The target is a bacterial thiol-disulfide isomerase/thioredoxin, with this sequence: MKIEYFKNDKCNVCKAMLPKIQTIAKNFDIDIEVIDIIENPSYPAQKLVFTVPTVIILDEEFEIKRFARNFSISEVINTIERYLEISKK

The starting design is a 90-residue minibinder: NSSKKKEMKKIIKKLIKKSKKIIETAKNGKIAKAAFNLKSQMEEALDVLESDNEEAAQIFAEKLKSMLKKLKFPKDIKALIKELIKLLEQ

Folding the sequences together gives this model.
């Protein structure tokens, strides 16, 4: 599994949330990539990422969930836990 | 137009319902994971539809085509996804 975290340097919410998302990635042994939407706008546009912060959770190349606008750290954690649970079936 | 948008919403909501049922009842992890992915994509489809952004709709249609190539779905679900793709590209 991989987490893609979309941010920009002027986003204070992004700065505050990043260490929390990094902690989630570490705790679940998930790779994390931090993507600046200004430095490389092509990839965020192709992923339909128009706001920051945005969190995308991937299993290999498949997007299993995205979080944008109004979301909590708890929602990110719960999604990962549920996905891992259904994967044990 | 308003009629096309209503038809797409109907298909999207039906796919969410079907995927949720598969997630709850599937005995195979690959089937459950494919349904989980489908549900997530249909939730995003509602956002794309409400944006009224034709370029976003075209990009999203290509994303659904890629999903169909790489994941396997029951015939009824596959048909609904194909119909949604057709409407997104119109």
């Amino acid at each position: 599994m991989k987490i893609e975290y979309f941010k920009n340097d002027k986003c204070n919410v992004c700065k505050a949330m990043l260490p929390k998302i990094q902690t989630i990635a570490k705790n679940f042994d998930i790779d994390i990539e931090v993507i600046d939407i200004i430095e490389n706008p092509s990839y965020p546009a192709q992923k339909l990422v128009f706001t920051v912060p945005t969190v995308i959770i991937l299993d290999e190349e498949f997007e299993i969930k995205r979080f944008a606008r109004n979301f909590s750290i708890s929602e990110v954690i719960n999604t990962i836990e549920r996905y891992l649970e259904i994967s044990k079936k | 137009n308003s009629s096309k948008k209503k038809e797409m919403k109907k298909i999207i909501k039906k796919l969410i319902k079907k995927s949720k049922k598969i997630i709850e009842t599937a005995k195979n992890g690959k089937i459950a994971k494919a349904a989980f992915n489908l549900k997530s994509q249909m939730e995003e489809a509602l956002d794309v539809l409400e944006s009224d952004n034709e370029e976003a709709a075209q990009i999203f249609a290509e994303k659904l085509k890629s999903m169909l190539k790489k994941l396997k779905f029951p015939k009824d679900i596959k048909a609904l996804i194909k119909e949604l793709i057709k409407l997104l590209e119109q």

The site centres on a target strand running from F62 to R66. Around it lie a helix bearing R82, Y83 and I86, the terminal K89, and a loop bearing L48 and F50. The binder's second helix reaches both the strand and the target helix, while its third helix meets target L48 and the stretch from E61 to E63. All structures here are computed, and effects on binding are estimated from those models rather than measured. Every edit is made to the binder, on the best design so far, called the current lead.

Should the L71I design be considered a downgrade from the starting design? No, it is predicted to be essentially a lateral move. Binder L71 sits in a loop and rests against target F62, and isoleucine does the same. Either hydrophobic shape seems to suit the aromatic ring. The starting design remains the current lead.

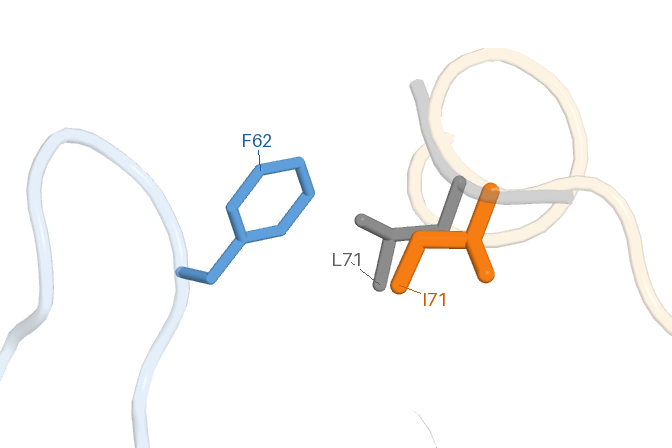
Binder edit L71I beside target F62, with the old side chain in gray, the new one in orange and the target in blue. Throughout, dashed lines are the polar contacts of just the one model drawn; the text follows the consensus of the predictions, so the two can differ.

What verdict would you give A26T for binding the target? Neutral; predicted binding is flat. Binder A26, in a loop, only grazes target K89. With threonine, the backbone there hydrogen-bonds to K89, but binder G29 loses its own backbone bond to that residue. One link apparently replaces another, and the edit is not kept.

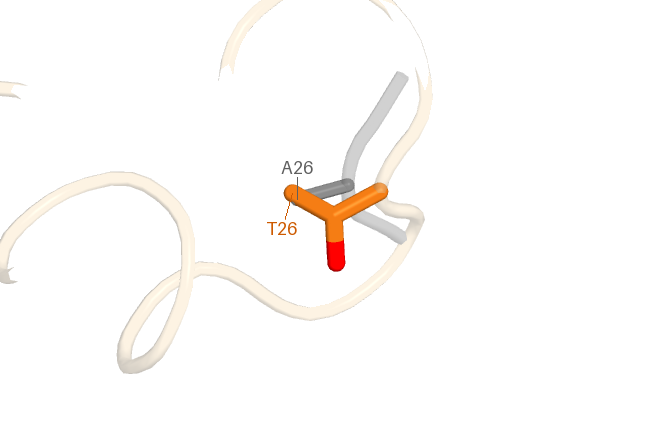
Binder edit A26T, with no target residue near enough to be drawn.

Does K63R cost us anything in binding? No, it brings a large predicted gain. Binder K63, on the third helix, forms a salt bridge with target E63 and lies near the like charge of target R66. Arginine loses the bridge and stays near R66. Elsewhere, binder K33 leaves target Y83 and gains packing against target D59 and F62, plus a salt bridge with target E60. Binder I23 and F36 lose contact with target K89 and T79, respectively. These mixed changes do not readily explain so large a gain. This design becomes the current lead.

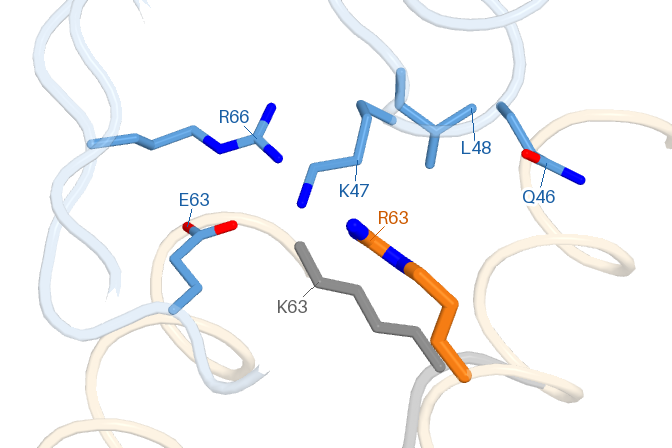
Binder edit K63R among target Q46, K47, L48, E63 and R66.

For I23V, in which direction does binding change, if at all? Downward: modelled binding deteriorates. Binder I23, on the first helix, brushes target R82 and I86, whereas the smaller valine makes a backbone hydrogen bond to target K89. Binder S40 gains a bond to the backbone of target I64, and binder K33 shifts from target E60 and F62 toward Y83 and S87. The contacts single out no clear cause, and I23 stays.

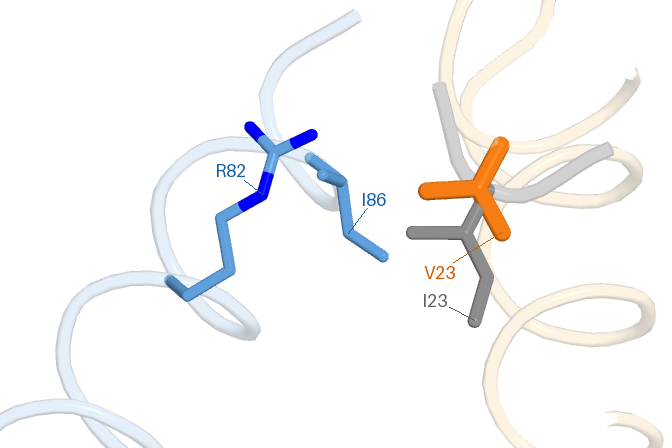
Binder edit I23V near target R82 and I86.

Is the E44Q design a downgrade from the current lead? No, it is a predicted upgrade. Binder E44, on the second helix, forms a salt bridge with target R66 but sits close to the negative charge of target E63. Glutamine hydrogen-bonds to both and lies against R66, while binder D47 gains a salt bridge with target R69. A neutral amide probably suits this spot because it can engage oppositely charged neighbours without repelling either. Q44 is carried forward.

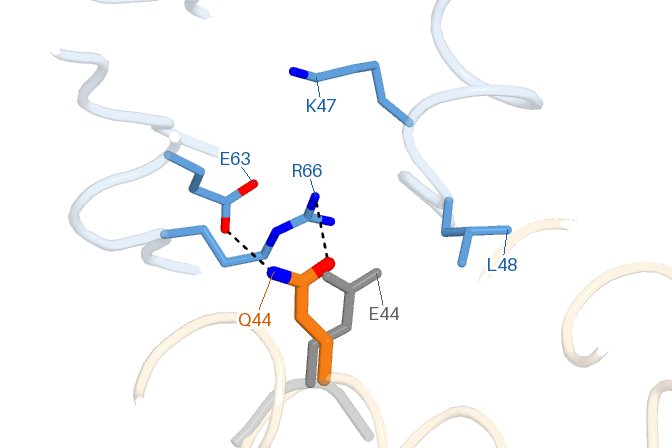
Binder edit E44Q with target K47, L48, E63 and R66.

How would you judge K33V for binding the target? Neutral; computed binding stays about level. Binder K33, on the second helix, pairs with the charge of target E60 and touches target F62. Valine gives up the salt bridge but meets both F62 and target Y83, while binder N37 loses its contact with F62. The new hydrophobic packing may offset the losses. The current lead keeps K33.

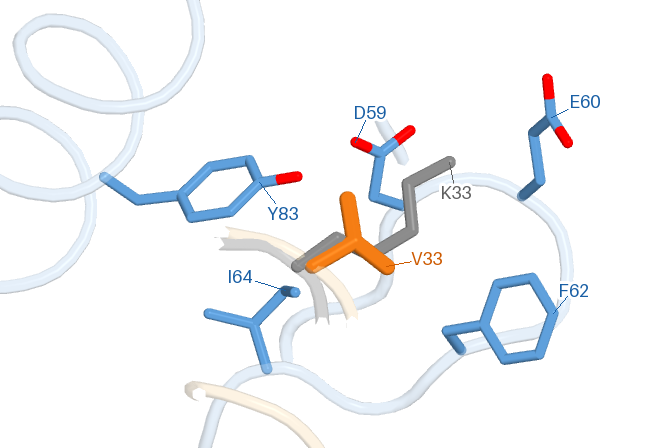
Binder edit K33V with target D59, E60, F62, I64 and Y83.

Is there a price in binding for A26S? Yes, predicted binding weakens. The loop alanine lightly touches target I86 and K89, while serine holds no steady contact with the target. Binder A32 also comes away from I86, although binder K33 gains a salt bridge with target D59. Since threonine was tolerated in an earlier design, a hydroxyl alone is unlikely to be the trouble; the lost packing is a more plausible cause. A26 stays.

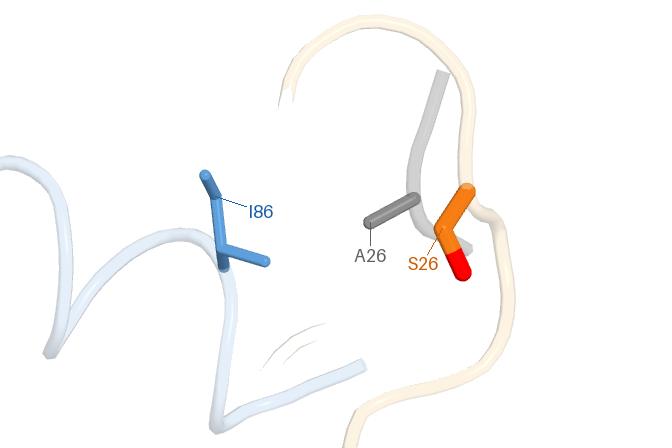
Binder edit A26S beside target I86.

Which way, if any, does Q44H move binding? Upward: binding is predicted to improve. Binder Q44 hydrogen-bonds to target E63 and R66. Histidine lets go of E63, keeps the bond and packing with R66, and reaches target L48, both leaning on it and hydrogen-bonding to its backbone. The ring offers polar atoms and a flat packing surface, which may help it span the target's strand and loop. The H44 design becomes the current lead.

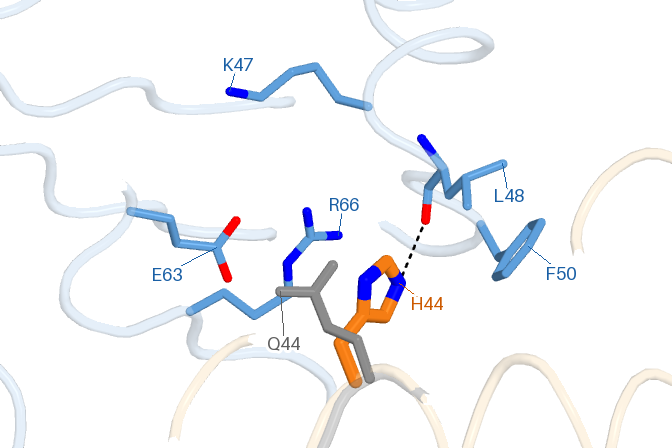
Binder edit Q44H among target K47, L48, F50, E63 and R66.

Should we count the F36W design as a downgrade from the current lead? Yes, the models make it a downgrade. Binder F36, on the second helix, nestles against target I64, R82, Y83 and I86. Tryptophan keeps these partners and adds a hydrogen bond to the I64 backbone, and binder I23, A26 and G29 gain backbone bonds to target K89. However, binder K33 loses its packing with target D59 and F62 and its salt bridge with target E60. The larger ring may shift how the binder sits, at a cost the new bonds do not repay. The current lead is unchanged.

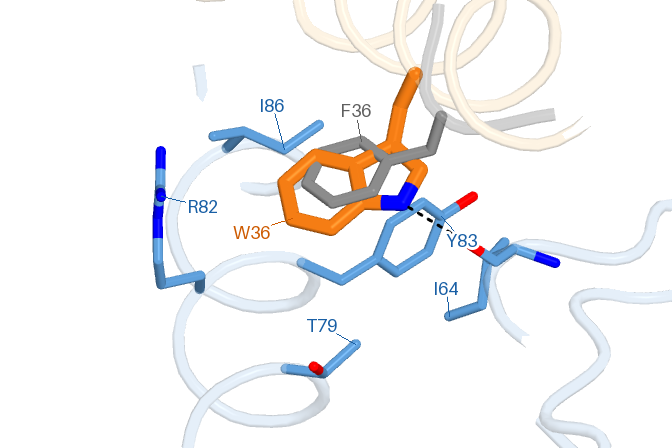
Binder edit F36W with target I64, T79, R82, Y83 and I86.

What is your verdict on S40Q together with A56Y? Strongly unfavourable; predicted binding falls a long way. Binder S40, on the second helix, hydrogen-bonds to target E63 and the backbone of target R66. Glutamine keeps only the latter bond and spreads along the strand from E63 to R66. On the third helix, binder A56 scarcely reaches target L48 and F50, while tyrosine presses against both. Binder H44 loses its bond to R66. Added bulk may disturb the fit, but this design cannot show which edit is responsible. Neither is kept.

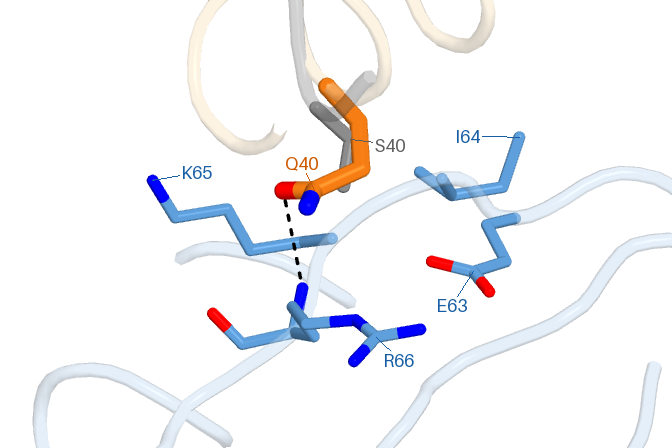
Binder edit S40Q against target E63, I64, K65 and R66.

Does S40H by itself cost any binding? Yes, the computed loss is large. Histidine lies against target I64 and K65 but makes none of serine's hydrogen bonds to the strand. Binder K33 also trades its salt bridge with target E60 for one with D59, and binder G29 gains a backbone bond to target K89. Both designs with a larger residue at binder position 40 fare badly, suggesting that this close approach to the strand needs a small polar side chain. S40 stays.

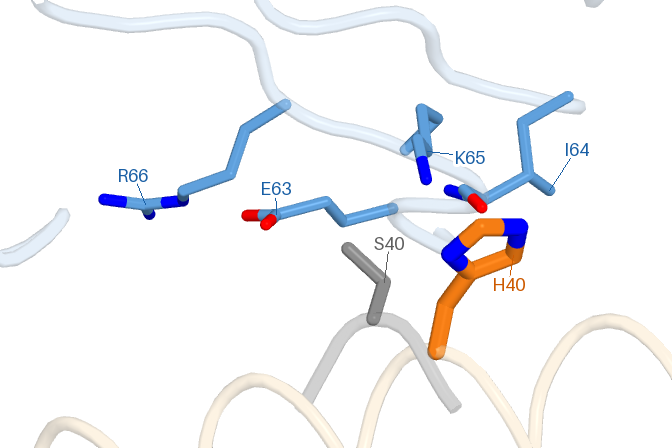
Binder edit S40H against target E63, I64, K65 and R66.

With H44 now in the binder, in which direction does K33V take binding? In neither; the prediction is about the same. Lysine touches target D59 and F62 and forms a salt bridge with target E60, while valine settles against target F62 and Y83. This position borders both acidic and aromatic residues and can apparently use either. The edit is not adopted.

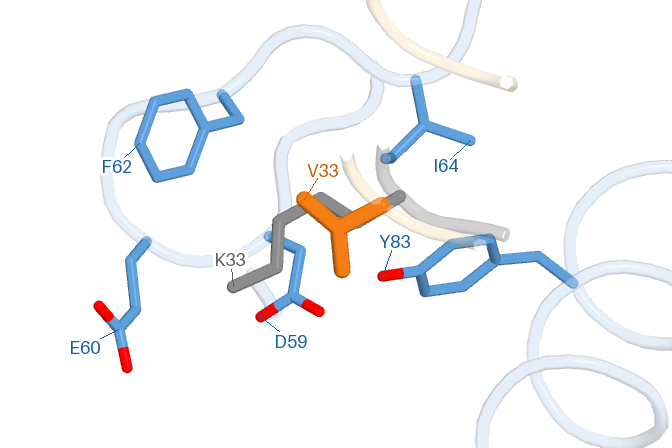
Binder edit K33V beside target D59, E60, F62, I64 and Y83.

Would a design with E43D and K70Y be a step down from the current lead? No, it is expected to be a sideways step. On the binder's second helix, aspartate preserves the salt bridge that E43 makes with target K65. On the third, tyrosine keeps K70's contact with target F62 but drops its packing and salt bridge with target E61. That bridge looks dispensable here, though the edits could be masking each other. Neither is carried forward.

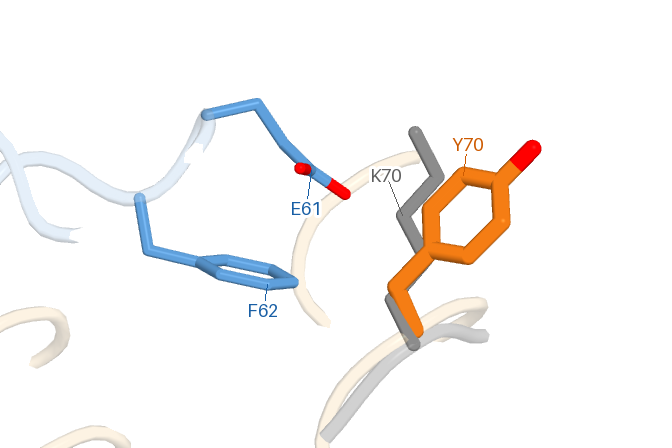
Binder edit K70Y beside target E61 and F62.

How would you rate I59L combined with F60R? Unfavourable; modelled binding goes down. Both positions, on the binder's third helix, touch target L48 before and after. Elsewhere, binder R63 loses a hydrogen bond to the backbone of target K47, and binder K70 loses its salt bridge with target E61. Binder K33 switches from target E60 to D59, and binder N37 gains contact with target E63. Putting a charge beside the hydrophobic L48 may be costly, but the effects of the edits cannot be separated. Both are dropped.

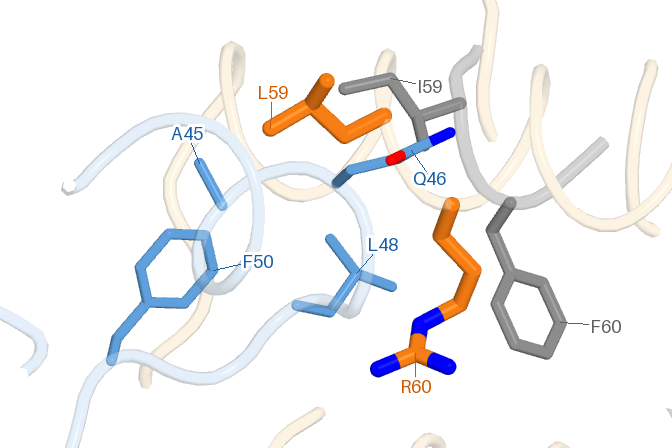
Binder edits I59L and F60R with target A45, Q46, L48 and F50.

Do K33V and H44N together cost us anything? No cost; predicted binding holds. Valine again exchanges target D59 and E60 for Y83 while staying on F62. Asparagine retains histidine's hydrogen bond to the backbone of target L48 and its packing with target R66, but not the L48 packing or the R66 bond. Binder D47 and V48 gain contact with target F50 and L48, respectively, which may compensate. As K33V alone changes little, asparagine seems a fair substitute at position 44. The current lead stands.

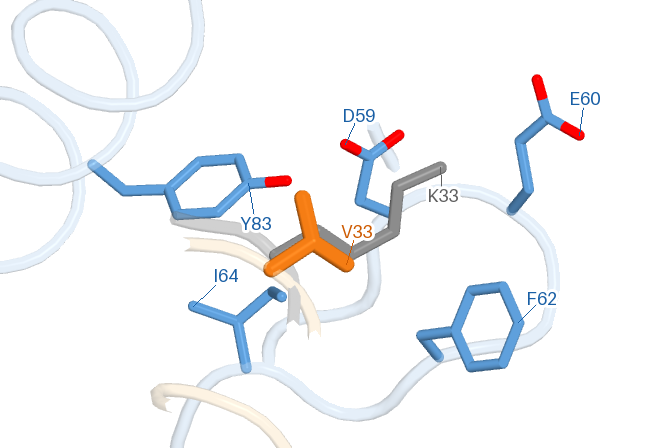
Binder edit K33V among target D59, E60, F62, I64 and Y83.

For F36W paired with N37L, what is the direction of any change? Upward: computed binding improves. Tryptophan again keeps phenylalanine's partners and hydrogen-bonds to the backbone of target I64. Next to it, binder N37 bonds to the backbone of target E63, whereas leucine tucks against target F62, I64 and Y83. Binder A26 and G29 gain backbone bonds to target K89, and binder K33 leaves target E60 and F62 for a salt bridge with D59. Because F36W alone is a predicted loss, N37L makes the difference in this setting, perhaps by covering hydrophobic surface that K33 vacates. Leucine without tryptophan is untested. Both edits are kept.

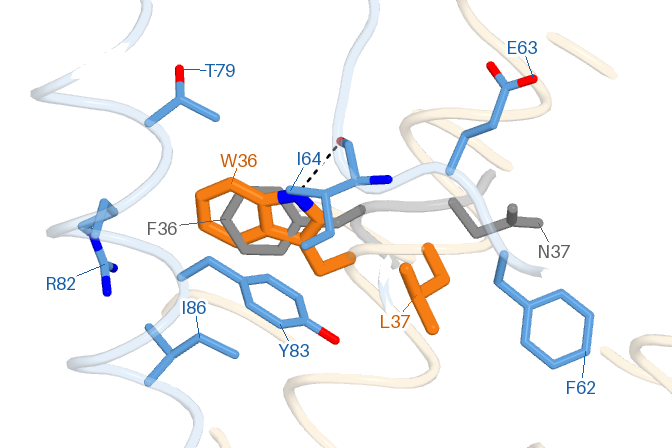
Binder edits F36W and N37L with target F62, E63, I64, T79, R82, Y83 and I86.

This last design is the best overall. It differs from the start by F36W, N37L, E44H (by way of glutamine) and K63R, and it is predicted to bind far better, with a confidently modelled interface.

Its sequence is: NSSKKKEMKKIIKKLIKKSKKIIETAKNGKIAKAAWLLKSQMEHALDVLESDNEEAAQIFAERLKSMLKKLKFPKDIKALIKELIKLLEQ

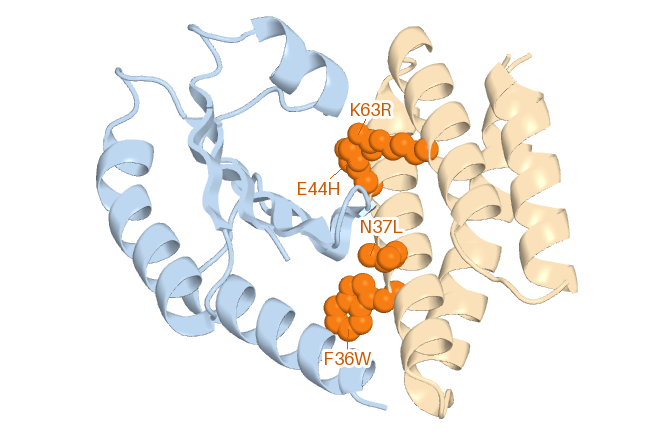
The whole final complex, with the target in pale blue, the binder in pale orange and the side chains that differ from the start as orange spheres.

The predictions favour a binder whose second helix lies close along the target strand. Binder positions 36 and 37 do best as an aromatic and aliphatic pair, covering target F62, I64, Y83 and I86. Position 40 favours a small hydrogen-bonding residue, serine. Position 44, facing target L48, E63 and R66, favours an uncharged polar side chain: histidine beats glutamine, which beats glutamate, and asparagine appears comparable to histidine.

On the binder's third helix, arginine is strongly preferred to lysine at position 63, for unclear reasons, although it does form a salt bridge with target E63 in the final model. Hydrophobic residues at binder positions 56, 59 and 60 cover target L48, and binder D47 pairs with target R69. Binder position 33 accepts lysine or valine, and position 71 leucine or isoleucine.

The predictions argue against bulk at binder position 40, tryptophan at 36 with asparagine still at 37, valine at 23, serine at 26, and I59L combined with F60R. Several of those designs add hydrogen bonds or salt bridges and still lose predicted binding, so weigh each new contact against what the rest of the interface gives up.